Interviewer: Our starting design is a helical minibinder of 75 residues, set against a DUF192 domain-containing protein from Rhodobacterales.

The starting design: MESPKEAFKIILQIAQRVYTGDEDEIAEVIREIARLLEEHFGEEAAEEFKEKLKEYGIEALFEILVKVVLEKIKQ

The target: MPAGLVADPQDPSGKFTTATEIKPIMDATKGSWIAVREFNGQDLLYVTHLWSWRCGLAAMAISINDEPMQNWPLPPCHMKYATPNAILEEDGLPYLTLRLGAVETVVIQVVFDDLTTDAVEFKRGDVLIP

Backbone model:
Amino acid sequence: MPAGLVADPQDPSGKFTTATEIKPIMDATKGSWIAVREFNGQDLLYVTHLWSWRCGLAAMAISINDEPMQNWPLPPCHMKYATPNAILEEDGLPYLTLRLGAVETVVIQVVFDDLTTDAVEFKRGDVLIP
Amino acid sequence: MESPKEAFKIILQIAQRVYTGDEDEIAEVIREIARLLEEHFGEEAAEEFKEKLKEYGIEALFEILVKVVLEKIKQ
């Protein structure tokens, strides 16, 4: 939920906590922002890559199958850790579960913590993994 | 033969499975990532991956992968 966003300081920490640090990574890996897996008779829609860089993001949103964009709350950045972007058990699951075959198209929007934005659209076949 | 960029995309896709896998699947994923790193980015990359994984834990998998690989793609 991007409400009243304020840009974060952009002093690089070397720990991937700023838009400046994560933009080259996000740009280079845009085809892997999400993944879809058929598992135990269900679709799993992973956002693990996005969460793994969340310390430089202010917000993320998703649309599945042309439904209205919905904010997906990011778990907290763990600034006290050597790797602040680590995904801990307390952060929750970095994926959604849907009925098998349900995911046909996905649009992802991100807001970086310098308040710039980017977006990408995928079809199922672009991101389906074994 | 896949480009280094495409190989890294495949590695990142496979890495997603650690968040739904049991210990056996997680171990299989880590072995496959190490194999792909060695094949496409060299033995040093695979060794660095294993060392960083031991140091930081599976919780930091994606940061480790980027640290090991992205510098090599730029070069």

How does the binder sit?

Designer: Its first helix runs past target Thr29, Ser32 and Tyr46, and the following loop reaches target Pro94 and Tyr95. Another binder loop pairs with the backbone of target Ile87, while helix 4 lies against target Phe16, Ile25, His49 and Trp53. All structures and outcomes here are computed, and none is confirmed by experiment.

Interviewer: With that design as the baseline, what does L70V do?

Designer: It is predicted to impair binding. Binder Leu70, on helix 4, rests against target Ile25, whereas valine makes no lasting contact. It is still hydrophobic, but probably too short to reach.

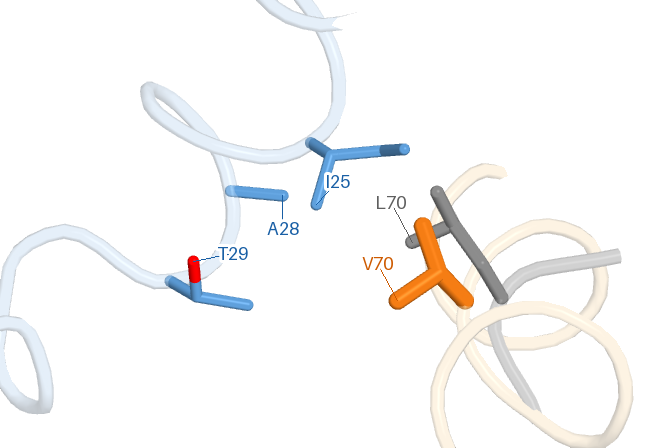
L70V near target Ile25, Ala28 and Thr29, with the old side chain gray, the new one orange and target residues blue. In every panel, a dashed line is a polar contact in that particular model; the text follows the consensus of the predictions, so the two can differ.

Interviewer: What about K9L, on helix 1?

Designer: Predicted binding is reduced. Binder Lys9 only grazes target Gly31, Ser32 and Asp126, while leucine settles against target Thr29 and gains a backbone hydrogen bond with Ser32. Those contacts don't explain the loss, though a positive charge near target Asp126 may be useful.

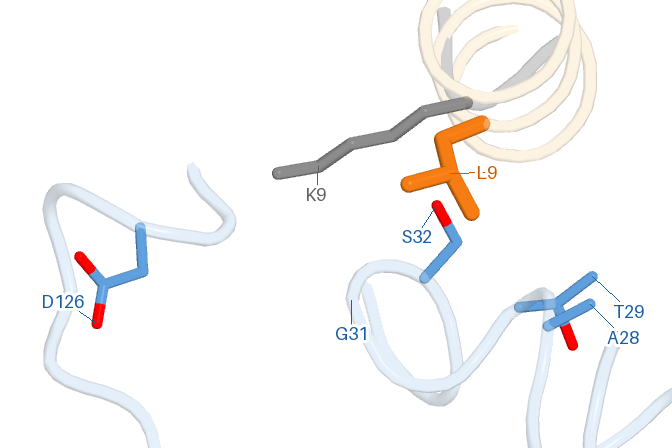
K9L beside target Thr29, Gly31, Ser32 and Asp126.

Interviewer: And E63A, on helix 4?

Designer: That swap is predicted to impair binding. Binder Glu63 lies against target Phe16, Trp53 and Thr83, and with alanine the binder's placement becomes uncertain. A methyl group presumably fills too little of that space.

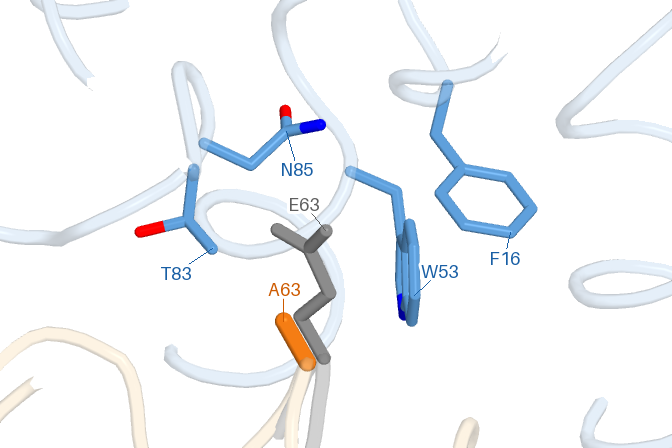
E63A with target Phe16, Trp53 and Thr83.

Interviewer: How does K9N fare?

Designer: Predicted binding is greatly reduced. Lysine's light contacts give way to a complex too uncertain to interpret. Asparagine is polar, so polarity alone seems insufficient here; lysine's reach or charge may matter.

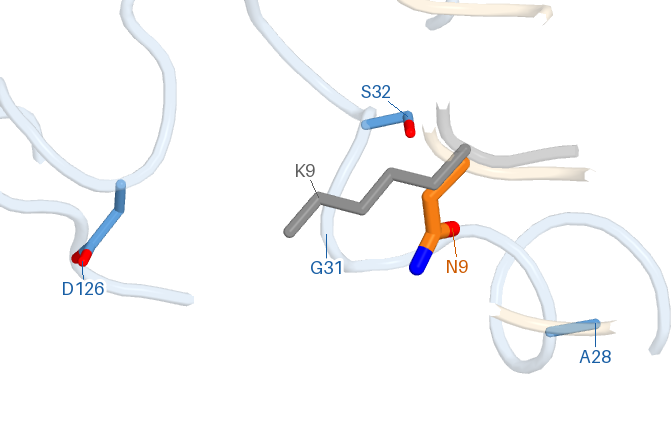
K9N laid onto the baseline pose, near target Gly31, Ser32 and Asp126.

Interviewer: What happens with E63S?

Designer: It is predicted to impair binding, and the binder has no reliable placement. Serine can form hydrogen bonds but, like alanine, is probably too small to replace glutamate against target Trp53.

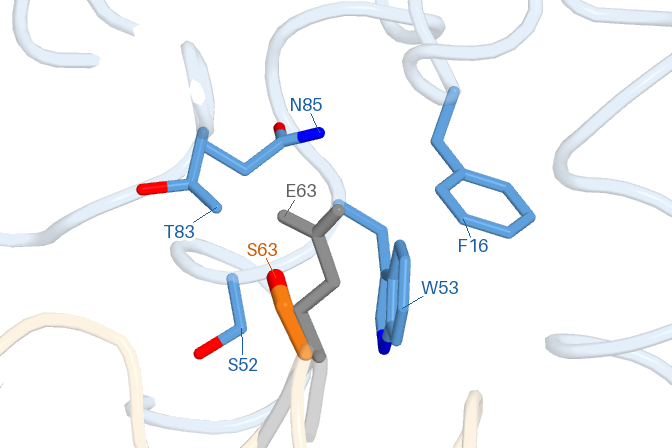
E63S among target Phe16, Trp53 and Thr83.

Interviewer: And the pair K9N+Y56I?

Designer: Predicted binding is sharply reduced. In the baseline, binder Tyr56 on helix 3 touches target Thr83, but this variant's contacts can't be assigned with confidence. K9N causes a large loss alone, so the isoleucine's effect is unclear.

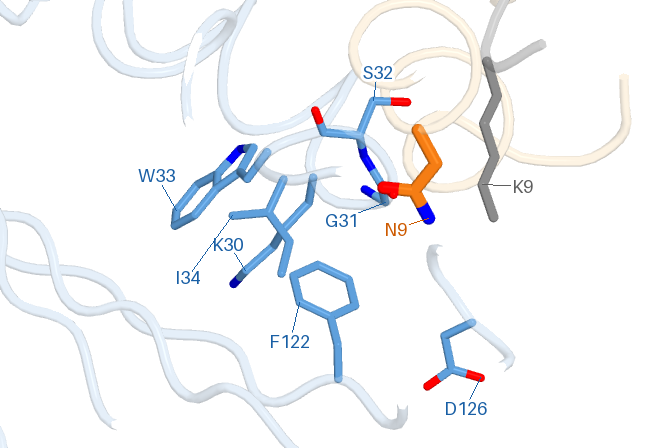
K9N from the paired variant, laid onto the baseline pose near target Gly31, Ser32 and Asp126.

Interviewer: What does K67M do?

Designer: Predicted binding is essentially unchanged. On helix 4, methionine meets target Phe16 as lysine does. Nearby, binder Glu63 leaves target Phe16 for Asn85 and a hydrogen bond to the Ala86 backbone, with no net benefit.

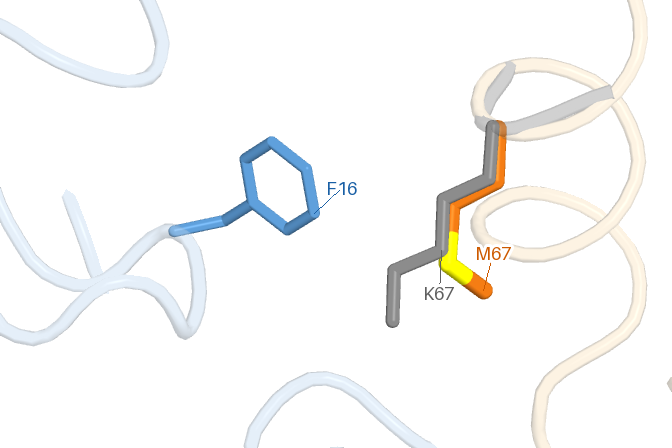
K67M next to target Phe16.

Interviewer: And F62H, on the same helix?

Designer: It leaves predicted binding about the same. Both rings sit against target Thr48, His49 and Ser52, and histidine adds a hydrogen bond to His49. This fairly polar patch seems to accept either.

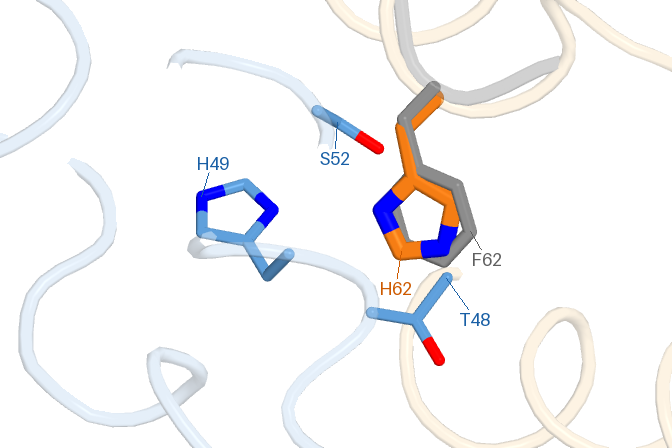
F62H with target Thr48, His49 and Ser52.

Interviewer: How about K67I?

Designer: Predicted binding holds level. Isoleucine keeps the contact with target Phe16, binder Glu63 shifts from that ring to target Asn85, and binder Leu70 loses target Ile25. With lysine, methionine and isoleucine comparable, position 67 seems to offer mainly a hydrocarbon surface.

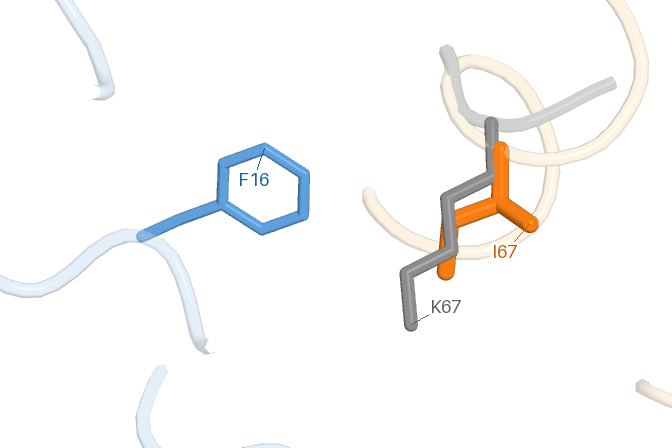
K67I beside target Phe16.

Interviewer: What comes of E63K?

Designer: It is predicted to impair binding severely, leaving no trustworthy arrangement of the two chains. Lysine has the length that alanine and serine lack, so its positive charge may suit the site by target Trp53 poorly.

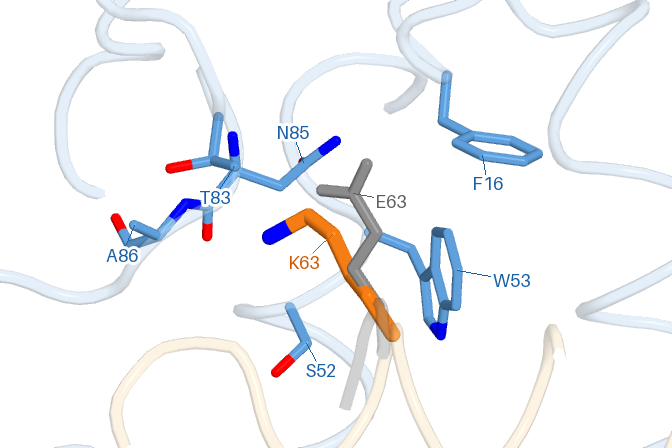
E63K near target Phe16, Trp53, Thr83 and Asn85.

Interviewer: And E59Q, in the loop before helix 4?

Designer: Predicted binding is unchanged. Glutamine keeps the backbone-to-backbone hydrogen bond with target Ile87 and the contact with Leu88, and also touches Ala86. A main-chain bond needs no particular side chain, which may explain the tolerance.

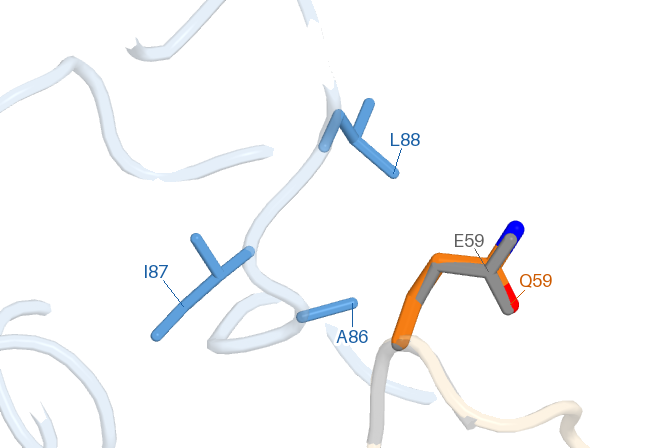
E59Q alongside target Ala86, Ile87 and Leu88.

Interviewer: What about reversing a charge on helix 1 with R17E?

Designer: It makes little difference to predicted binding. Binder Arg17 sits against the similarly charged target Arg37, and glutamate turns that into a salt bridge. However, binder Glu25 loses its own bridge to that arginine, so the changes may cancel. The starting design remains the baseline.

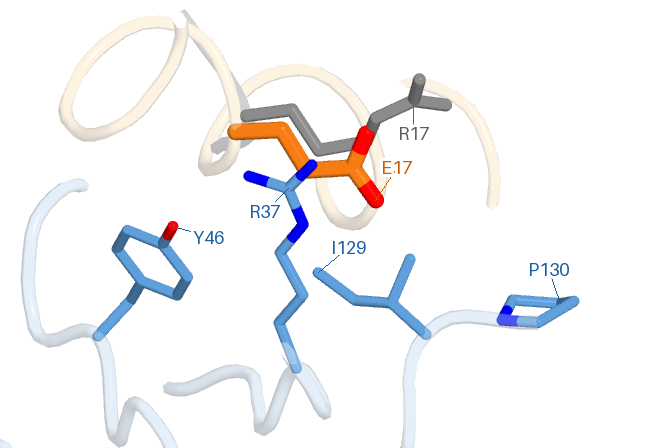
R17E with target Arg37, Tyr46 and Ile129.

Interviewer: How does T20P fare, in the loop after helix 1?

Designer: It is predicted to improve binding and becomes the baseline. Binder Thr20 hydrogen bonds to target Arg37 and Tyr46 and touches Leu44 and Tyr95. Proline gives up those bonds and nestles against target Phe39 and Tyr95. Binder Tyr19 gains target Tyr95 and a backbone hydrogen bond with Tyr46, and binder Arg17 bonds to the backbone of target Pro130. Proline's rigid ring suits aromatic neighbors and may steady the loop, apparently outweighing the loss of target Ile87 by binder Tyr19 and of target His49 by binder Phe62.

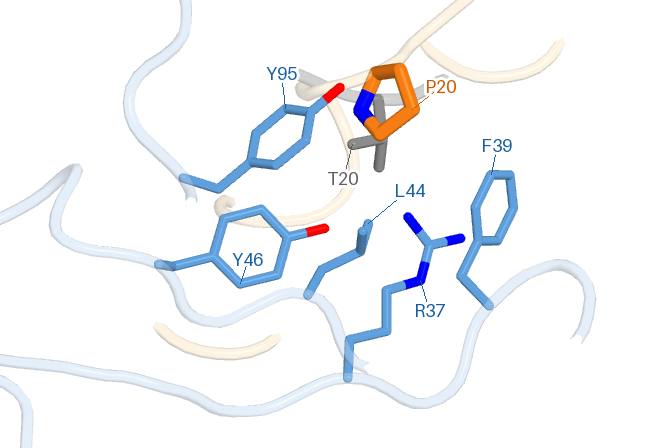
T20P among target Arg37, Phe39, Tyr46 and Tyr95.

Interviewer: On that baseline, what does E63Q do?

Designer: Predicted binding stays about the same, so glutamate is kept. Glutamine still lies against target Trp53, trading Phe16 and Thr83 for contact with Asn85 and hydrogen bonds to the Ser52 and Asn85 backbones. This suggests that a long polar side chain works here without a negative charge, provided it isn't positive.

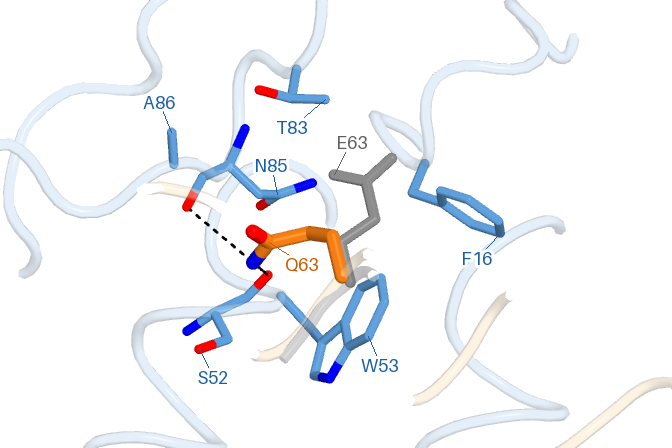
E63Q near target Ser52, Trp53 and Asn85.

Interviewer: And K5E+E59M?

Designer: Together they leave predicted binding unchanged. Binder Lys5, on helix 1, only skims target Ala28, and glutamate finds no regular partner. Binder Met59 keeps the backbone bond with target Ile87, while its packing shifts from Ile87 and Leu88 to Ala86 and Leu88. Again the main chain seems to matter most.

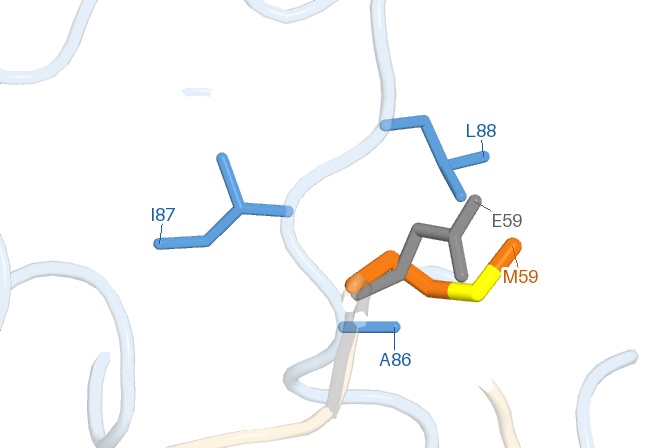
E59M beside target Ala86, Ile87 and Leu88.

Interviewer: What about the next residue along, with A60N?

Designer: Predicted binding is improved, and the swap joins T20P in the baseline. Binder Ala60 simply touches target Thr83; asparagine hydrogen bonds to it and also reaches Ala86. An amide is a natural partner for threonine, which may account for the gain. Among other shifts, binder Lys9 bonds to the backbone of target Asp126, and binder Glu63 releases target Thr83.

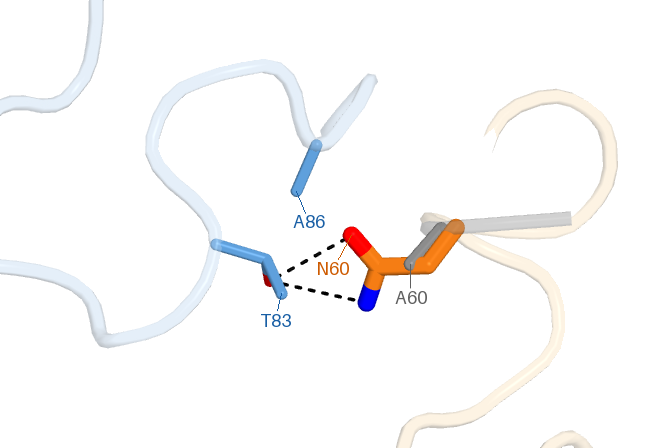
A60N with target Thr83 and Ala86.

Interviewer: How does Q13F+F62Y turn out?

Designer: The pair is predicted to impair binding. On helix 1, binder Gln13 touches target Ile129, and phenylalanine adds Ser32, Ala35 and Val127. Binder Tyr62 keeps target Thr48 and His49 and adds Ser52. The broader contact doesn't explain the decline, and neither swap can be blamed alone.

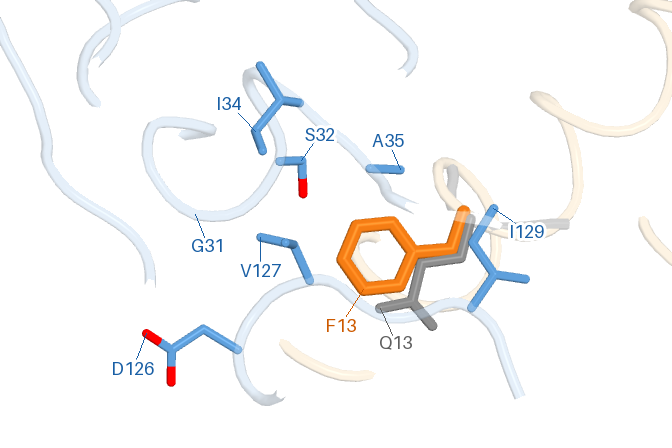
Q13F near target Ser32, Ala35, Val127 and Ile129.

Interviewer: And Q16N+Y56L?

Designer: This variant is predicted to improve binding, so both swaps enter the baseline. On helix 1, the shorter Asn16 retains glutamine's hydrogen bonds with target Tyr46 and Thr48 but drops its contacts with Ala35 and Ile129. Binder Leu56 only brushes target Thr83, where tyrosine rests against it. Binder Leu70 gains target Ala28, and binder Phe8 loses target Thr29. Smaller side chains may let the helices settle differently, but the credit can't be divided.

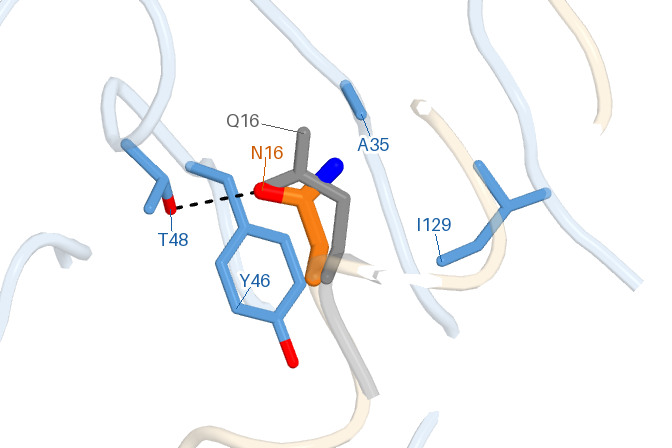
Q16N with target Ala35, Tyr46, Thr48 and Ile129.

Interviewer: What does D24R do, on helix 2?

Designer: Predicted binding is unchanged, and the baseline stands. Neither aspartate nor arginine holds a contact with the target, which probably explains the indifference to charge. Binder Leu70 loses target Ala28 at no evident cost.

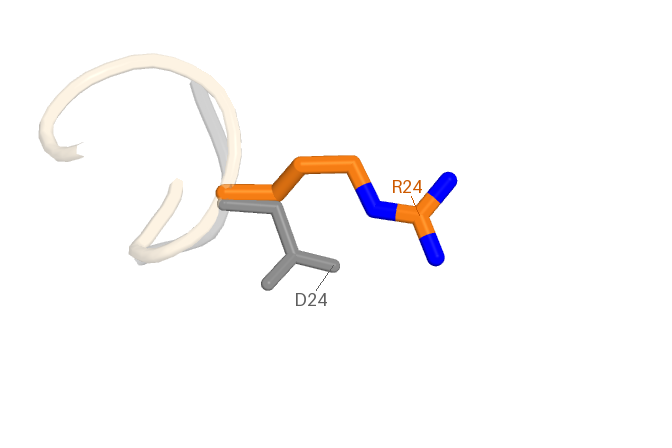
D24R, with no target residue close enough to be drawn.

Interviewer: Which design comes out best overall?

Designer: The one carrying Q16N+T20P+Y56L+A60N. Its interface is confidently modelled, and predicted binding is greatly improved over the start.

Its sequence: MESPKEAFKIILQIANRVYPGDEDEIAEVIREIARLLEEHFGEEAAEEFKEKLKELGIENLFEILVKVVLEKIKQ

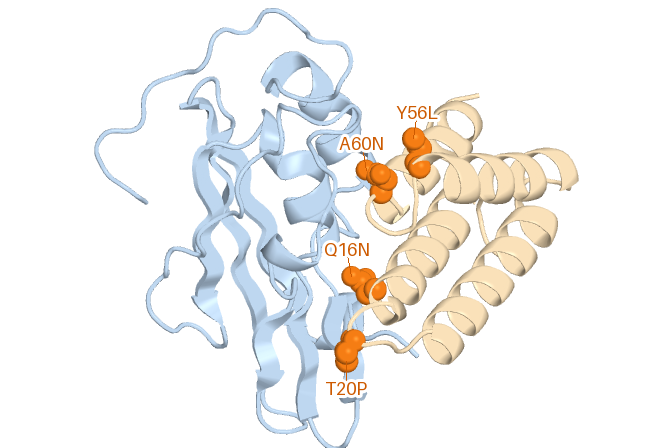
The whole final complex, with the target pale blue, the binder pale orange and side chains that differ from the start as orange spheres.

Interviewer: So what does this target want from a binder?

Designer: The predictions favor two well-fitted binder loops. One sets Pro20 against target Phe39 and Tyr95, with binder Tyr19 and the nearby Asn16 engaging target Tyr46 and Thr48. The other offers the amide of Asn60 to target Thr83 and pairs the backbone of position 59 with target Ile87, whether the side chain is glutamate, glutamine or methionine. Binder Asn16 and Leu56 are supported only as a pair.

Along the binder's helices, they favor lysine at 9, phenylalanine or histidine at 62, glutamate or glutamine at 63, some hydrocarbon surface at 67 and leucine's reach at 70. They argue against leucine or especially asparagine at 9, small residues or especially lysine at 63, valine at 70, and Q13F+F62Y together. Extra contacts or a new salt bridge do not by themselves mean better predicted binding.